Designing a minibinder against a thiamine phosphate synthase/TenI domain-containing protein

An arginine on a loop, with a lysine close by, is the landmark of this site on a thiamine phosphate synthase/TenI domain-containing protein from Pseudomonadota. The site also offers hydrophobic side chains, histidines and an alanine-rich helix.

Target sequence: MEPLLPANAPVLRALELPPVYGITMAEDVGEDIFVEQARIAMDRGLRLVQLREKSFSAEGISRFAARIRDLARARGARVLLNGEAETARALGCDGVHWTAARLLAAQTRPRDILCAASCHDKMDLARAAALGLDFAVLGPVKATPSHPAMRPLGWEAFAGLARASPLPIYALGGLTAGDVDDAIDHGAHGVALRRGAWVQ

Starting 81-residue minibinder: SEEERDARLEIEAKESLAQFQAFLAGLQKDLVEAKARLKAVKGTAAEVENIEFDIDYAEDNISELKEIIKGAQERLREYQQ

A model of the two together, with the target as the first chain:
Amino acid sequence: MEPLLPANAPVLRALELPPVYGITMAEDVGEDIFVEQARIAMDRGLRLVQLREKSFSAEGISRFAARIRDLARARGARVLLNGEAETARALGCDGVHWTAARLLAAQTRPRDILCAASCHDKMDLARAAALGLDFAVLGPVKATPSHPAMRPLGWEAFAGLARASPLPIYALGGLTAGDVDDAIDHGAHGVALRRGAWVQ
Amino acid sequence: SEEERDARLEIEAKESLAQFQAFLAGLQKDLVEAKARLKAVKGTAAEVENIEFDIDYAEDNISELKEIIKGAQERLREYQQ
């Protein structure tokens, strides 16, 4: 497969976002077990994945990313790296997923790969929209006492934020794959799941 | 006009730095609290997962904020000569 021309053209011509965004948990269950869970999930229709493994070394992430990327390519799924755009490119990922901190610090987005971010309030979402990100994750749905002003307070507050945003929004926090229809009814595009994406 | 623009940029840089520093301080406090909650929890797998989410969120952002703040401090020093 030849790389594109011109050199900085977007990788994606028409982004079609699926209803579930799965966040990896290889550290929790073991890498070999997780890769098999990922294969099964993608065979069943999971099409969007965030690689997020805090304890993996750079070499560990590289090897893990190659395994997940190969599964995804064979099945039409897309993979975003939780990290930096340059690393996502080097690992052959389809995009990058930013933390709120990275989102708020960024002046521009990468244009050659997908870019998404974790958002927690109106300010984060406004920043994501201003930078033209491809989608955002909004959560957690439940607040902790330490951050009562920073989070959606259940589905009603979530809906207010999600419906006001021009970006597709995935709901995160205490959800399962069975919550997709409910999330959509409240203005989400779908749900972002860690454990619930890989149930086997 | 140039002097007005430079003064405005310095004020904005100071405000941005303060916002990141406050974000970091809040997350550091939240992380300590969440780790204590995790150690004390006698709940379901779902309750444990929610606490682990809070820890993950704080750790991810703390790591990046430290670098972001360092860069913002350097830029502010440039405005101040």

The binder starts with two helices at the interface. On helix 2, D56, E59 and D60 face the target's R52 and K54, while E49 and E52 pair with target R195. Binder N61, L65 and I68, joined by F20 and F23 from helix 1, cover the target helix around A101 and A105. All structures and binding effects here are computed and would need checking by experiment. Each trial is compared with the incumbent, the best design up to that point.

1. D56Y with Y57S, both in helix 2, is predicted to be deleterious. In the incumbent, binder D56 forms salt bridges with target R52 and K54, and Y57 rests against target H120. The replacements remove a complementary charge and shrink a packing side chain. Either could matter, but the variant cannot be placed reliably, and the starting design stays.

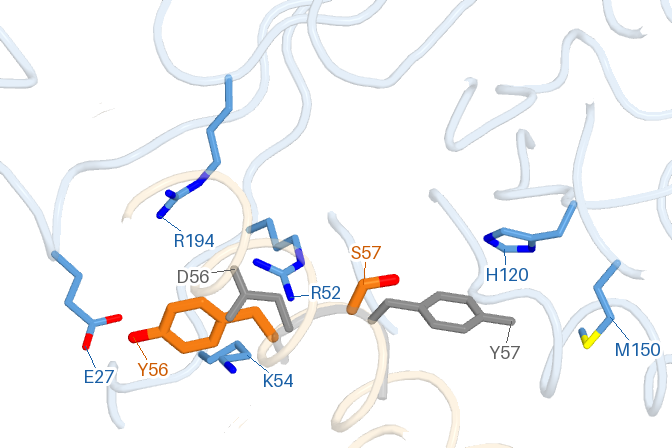
D56Y and Y57S are laid onto the earlier pose near target R52, K54 and H120, with old side chains gray, new ones orange and target residues blue. The close-ups each come from a single predicted structure, whose polar contacts are dashed; a bond that most other predictions lack is treated as absent in the text.

2. E49D with L65W is predicted to destabilize the complex severely and is dropped. On binder helix 2, E49 pairs with target R195 and L65 lies against target A101. Aspartate may be too short for the first job, or tryptophan too bulky for the second. With no dependable pose, both remain guesses.

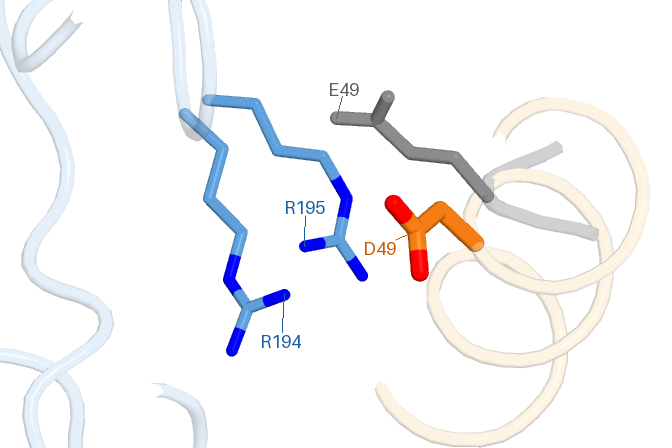
E49D is overlaid on the earlier pose beside target R194 and R195.

3. D54F with E59K is predicted to be neutral, so the incumbent stands. Binder D54 on helix 2 only grazes target T144, whereas phenylalanine finds a hydrophobic partner in target M150. Reversing the charge at binder position 59 removes its salt bridge to target K54, which also trades binder D56 for D60. A gain and a loss may be cancelling.

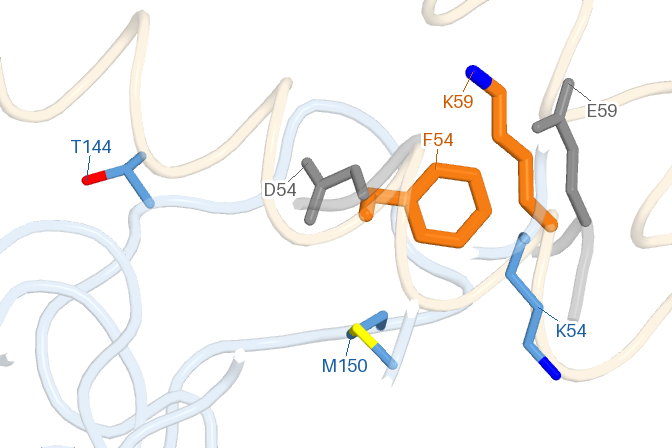
D54F and E59K are shown with target K54, T144 and M150.

4. E33A leaves the design about as likely to bind, by the model, and is not kept. Neither side chain at this helix 1 position makes a lasting contact with the target, which probably explains the tolerance. Contacts come and go elsewhere with no evident net effect.

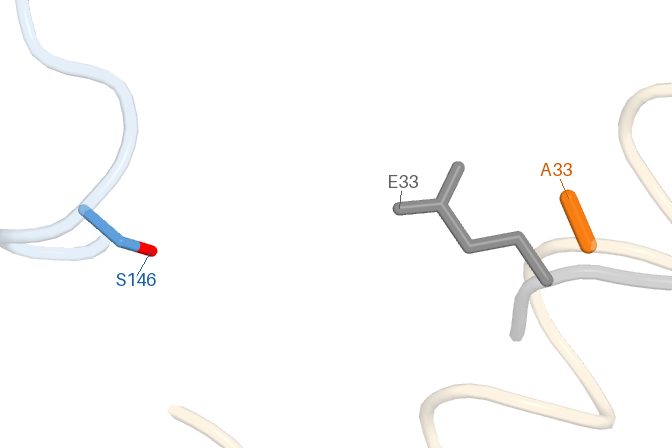
E33A is shown with target S146.

5. For F20V with N61I, the predicted effect is strongly negative, and both are discarded. Binder F20 covers target L104 and A105, while binder N61 hydrogen-bonds to the backbone of target A101. Valine offers less surface, and the isoleucine side chain cannot make that bond. The variant's placement is uncertain, and either loss could be responsible.

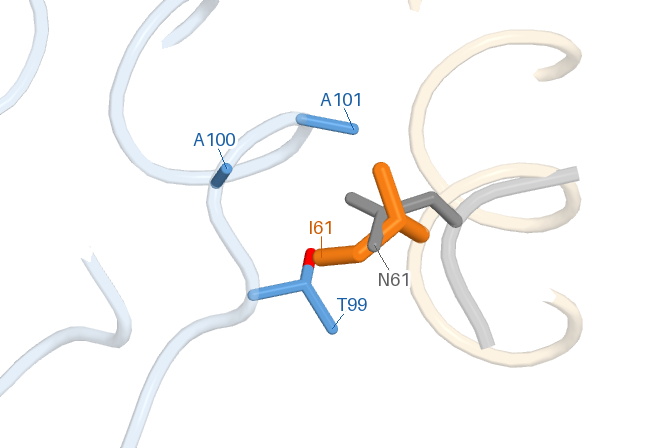
N61I is superimposed on the earlier pose next to target T99, A100 and A101.

6. With F23R and E33K, the design is predicted to bind far more weakly and is set aside. On binder helix 1, F23 touches target A101, while E33 has no regular partner. No trustworthy pose emerges. Losing the aromatic contact may hurt, as may adding positive charge against an already basic site.

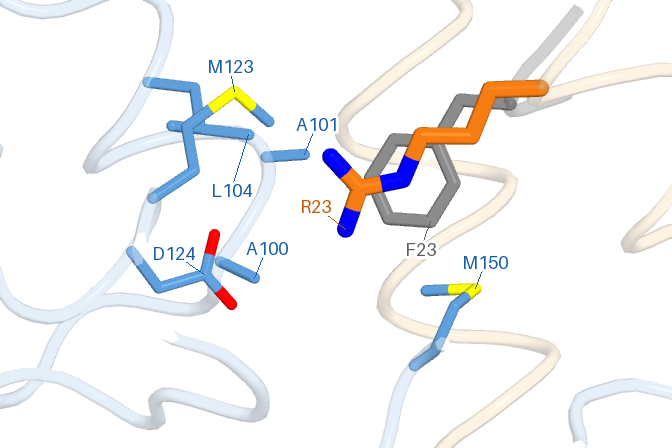
F23R is laid onto the earlier pose near target A100, A101 and L104.

7. N61S alone is predicted to be highly deleterious, leaving the incumbent in place. The binder's asparagine both sits against target A101 and hydrogen-bonds to its backbone, and with serine there is no well-defined binding mode. Serine is polar but shorter, so this helix 2 position seems to need the reach and geometry of the amide.

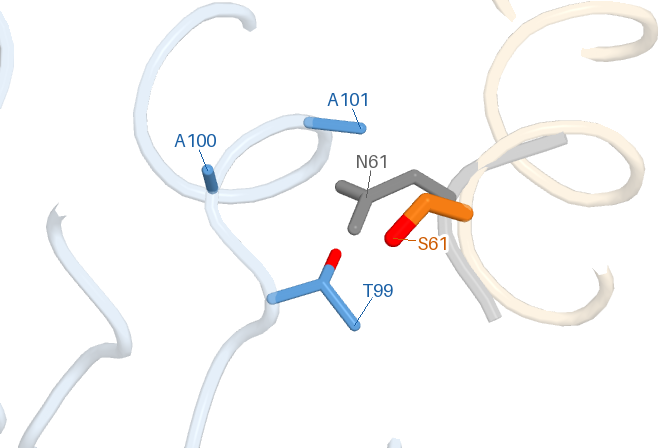
N61S is shown with target T99, A100 and A101.

8. E49W with E64Y makes the design much less likely to bind, by the model, and is rejected. Binder E49 pairs with target R195, while binder E64 pairs with target R102 and hydrogen-bonds to T99. Bulky aromatics cannot keep those salt bridges, though their own contacts are unresolved. Both changes tried at position 49 accompany large losses, but neither comes alone.

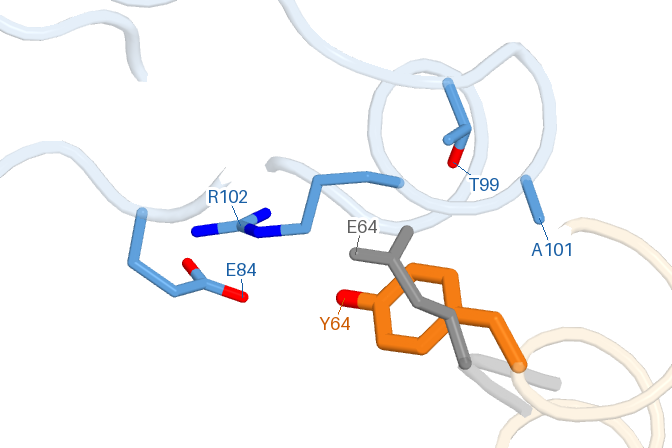
E64Y is shown among target E84, T99, A101 and R102.

9. D54F alone is predicted to stabilize the complex and enters the incumbent. A glancing contact with target T144 again gives way to packing against target M150, whose flexible, sulfur-containing side chain suits an aromatic ring. The gain comes even though binder E52 loses its salt bridge to target R195. This suggests that E59K offsets the benefit in trial 3.

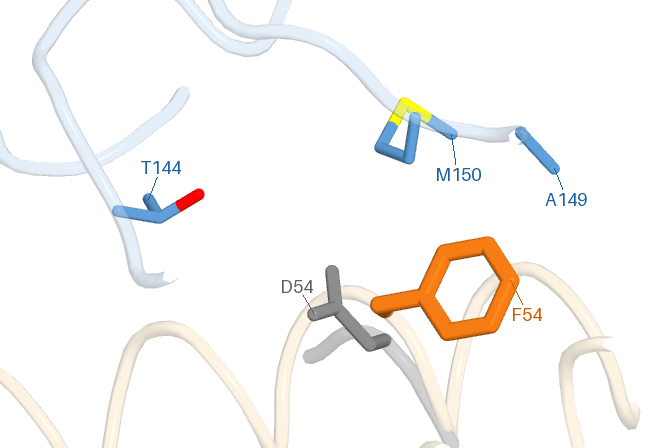
D54F is shown with target T144, A149 and M150.

10. V41E with Y57E has a strongly positive predicted effect, and both are carried forward. Binder position 41, in a loop, has no persistent target contact before or after. Binder Y57, which in this incumbent leans on target M150, becomes a glutamate that hydrogen-bonds to target H120. Binder F23 and F53 also gain packing against target A100 and R194, respectively. The new hydrogen bond is a plausible cause, but the two replacements are not tested apart.

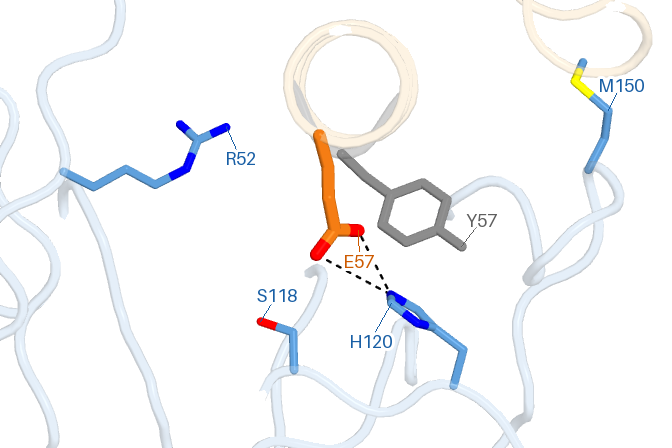
Y57E is shown with target R52, S118, H120 and M150.

11. S16R is predicted to be neutral and is not adopted. The serine on binder helix 1 has no settled partner, whereas arginine reaches the backbone of target L104 with a hydrogen bond. It also approaches target R127, and repulsion between the like charges may cancel the gain.

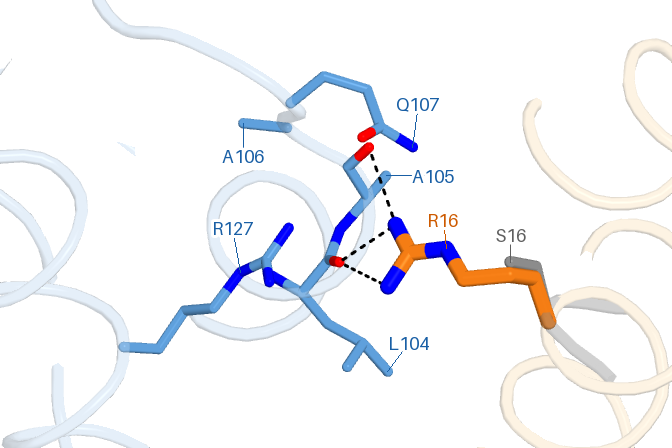
S16R is shown near target L104, A105 and R127.

12. S16R with N50L is predicted to be beneficial, and the pair joins the incumbent. Binder R16 hydrogen-bonds to the target backbone at L104 and A105, still close to R127. On helix 2, N50 hydrogen-bonds to the target backbone at K142 and G174 and touches A143; leucine gives this up to lie against target G173. Binder F54 also gains target P140. Since S16R alone is neutral, leucine appears to make the difference, possibly with help from the arginine. Glycine's lack of a side chain may let it pack closely.

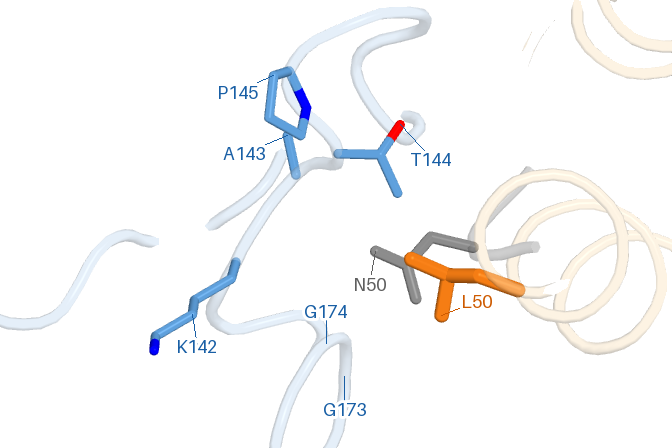
N50L is shown with target K142, A143, G173 and G174.

13. With D56S, the design is predicted to bind much more tightly and becomes the incumbent. Binder D56, salt-bridged at the start, by now only brushes target R52. Serine makes hydrogen bonds to that arginine, including one involving backbone, and the binder shifts. On helix 1, R5, L9 and E12 engage target Q107, A105 and R127, respectively, while F20 leaves target L104 and A105, and F23 leaves target A100. The smaller side chain may allow closer seating that outweighs a poorly used charge.

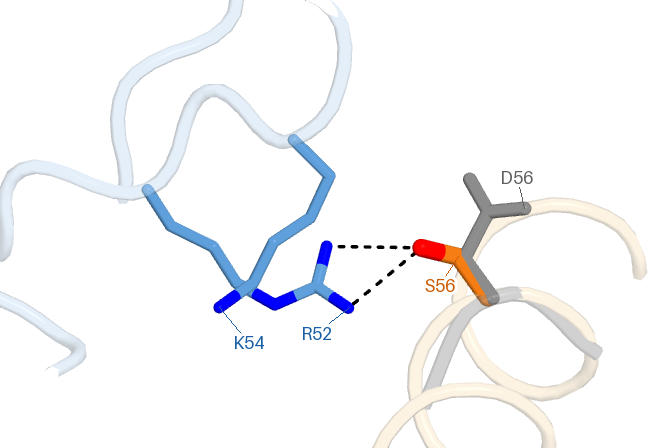
D56S is shown beside target R52 and K54.

14. F53P is predicted to destabilize the complex greatly and is discarded. The binder's phenylalanine nestles among target I23, R52, L172 and R194, and proline holds none of these contacts. It also lacks the backbone NH that a helix uses for hydrogen bonding, so it may distort helix 2. The pose shifts, and the contacts just gained by binder R5, L9 and E12 disappear.

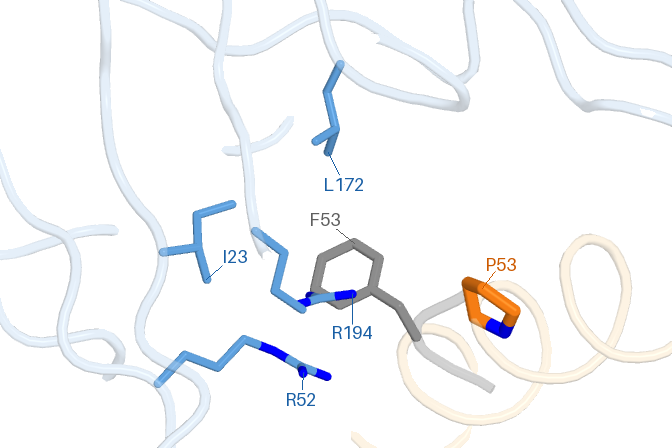
F53P is shown among target I23, R52, L172 and R194.

15. D60E has essentially no predicted effect, and the incumbent is retained. Both acids at this helix 2 position form salt bridges with target R52 and K54. The longer glutamate also touches target T99 and hydrogen-bonds to N82, while binder F53 loses target I23. The shared charge probably matters more than the length.

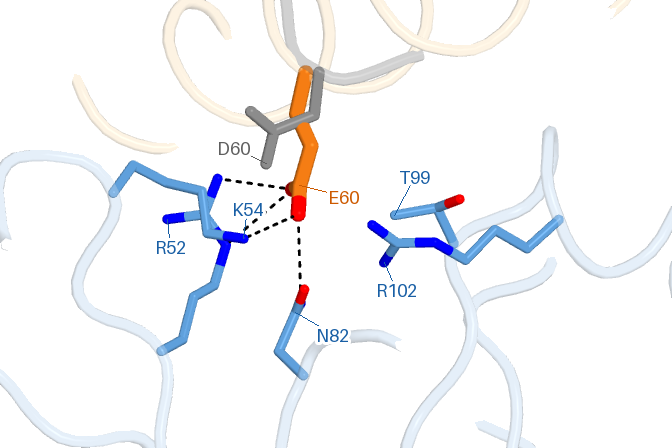
D60E is shown with target R52, K54, N82 and T99.

The best design overall comes from trial 13. It carries S16R, V41E, N50L, D54F, D56S and Y57E, and is predicted to bind far more tightly than the start, through a confidently modelled interface.

Final sequence: SEEERDARLEIEAKERLAQFQAFLAGLQKDLVEAKARLKAEKGTAAEVELIEFFISEAEDNISELKEIIKGAQERLREYQQ

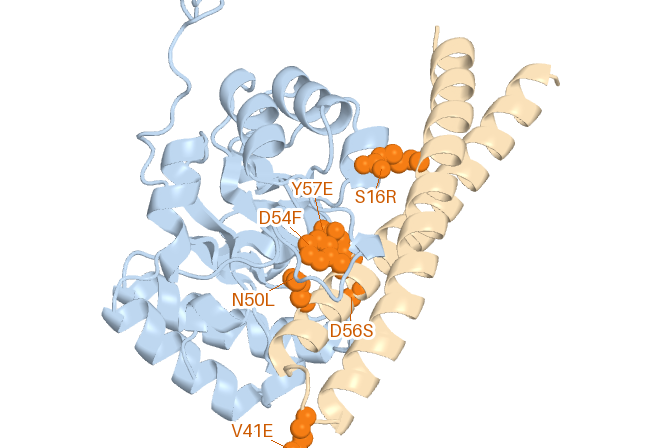
The final complex is shown with the target pale blue, the binder pale orange and side chains that differ from the start as orange spheres.

The predictions favor a binder whose helix 2 brings a hydrophobic cluster to this target: leucine at 50 against target M150, G173 and G174, phenylalanine at 53 against I23 and L172, and phenylalanine at 54 against P140 and M150. Beside it they favor well-fitted polar groups, with serine at binder position 56 for target R52, either acid at 60 for R52 and K54, and asparagine at 61 for the backbone of A100 and A101. Glutamates at binder positions 49, 57 and 64 complement target R195, H120 and R102, respectively, though the evidence for each comes from paired replacements. Helix 1 extends the interface, with E12 and R16 ending up paired with target R127 and D124.

The predictions disfavor proline at binder position 53 and shortening the side chain at 61. Less certainly, they argue against lysine at 59 and against disturbing the hydrophobic residues at 20, 23 and 65. Extra polar contacts alone do not ensure a predicted gain, and an uncharged side chain that fits can serve better than a complementary charge that hardly engages.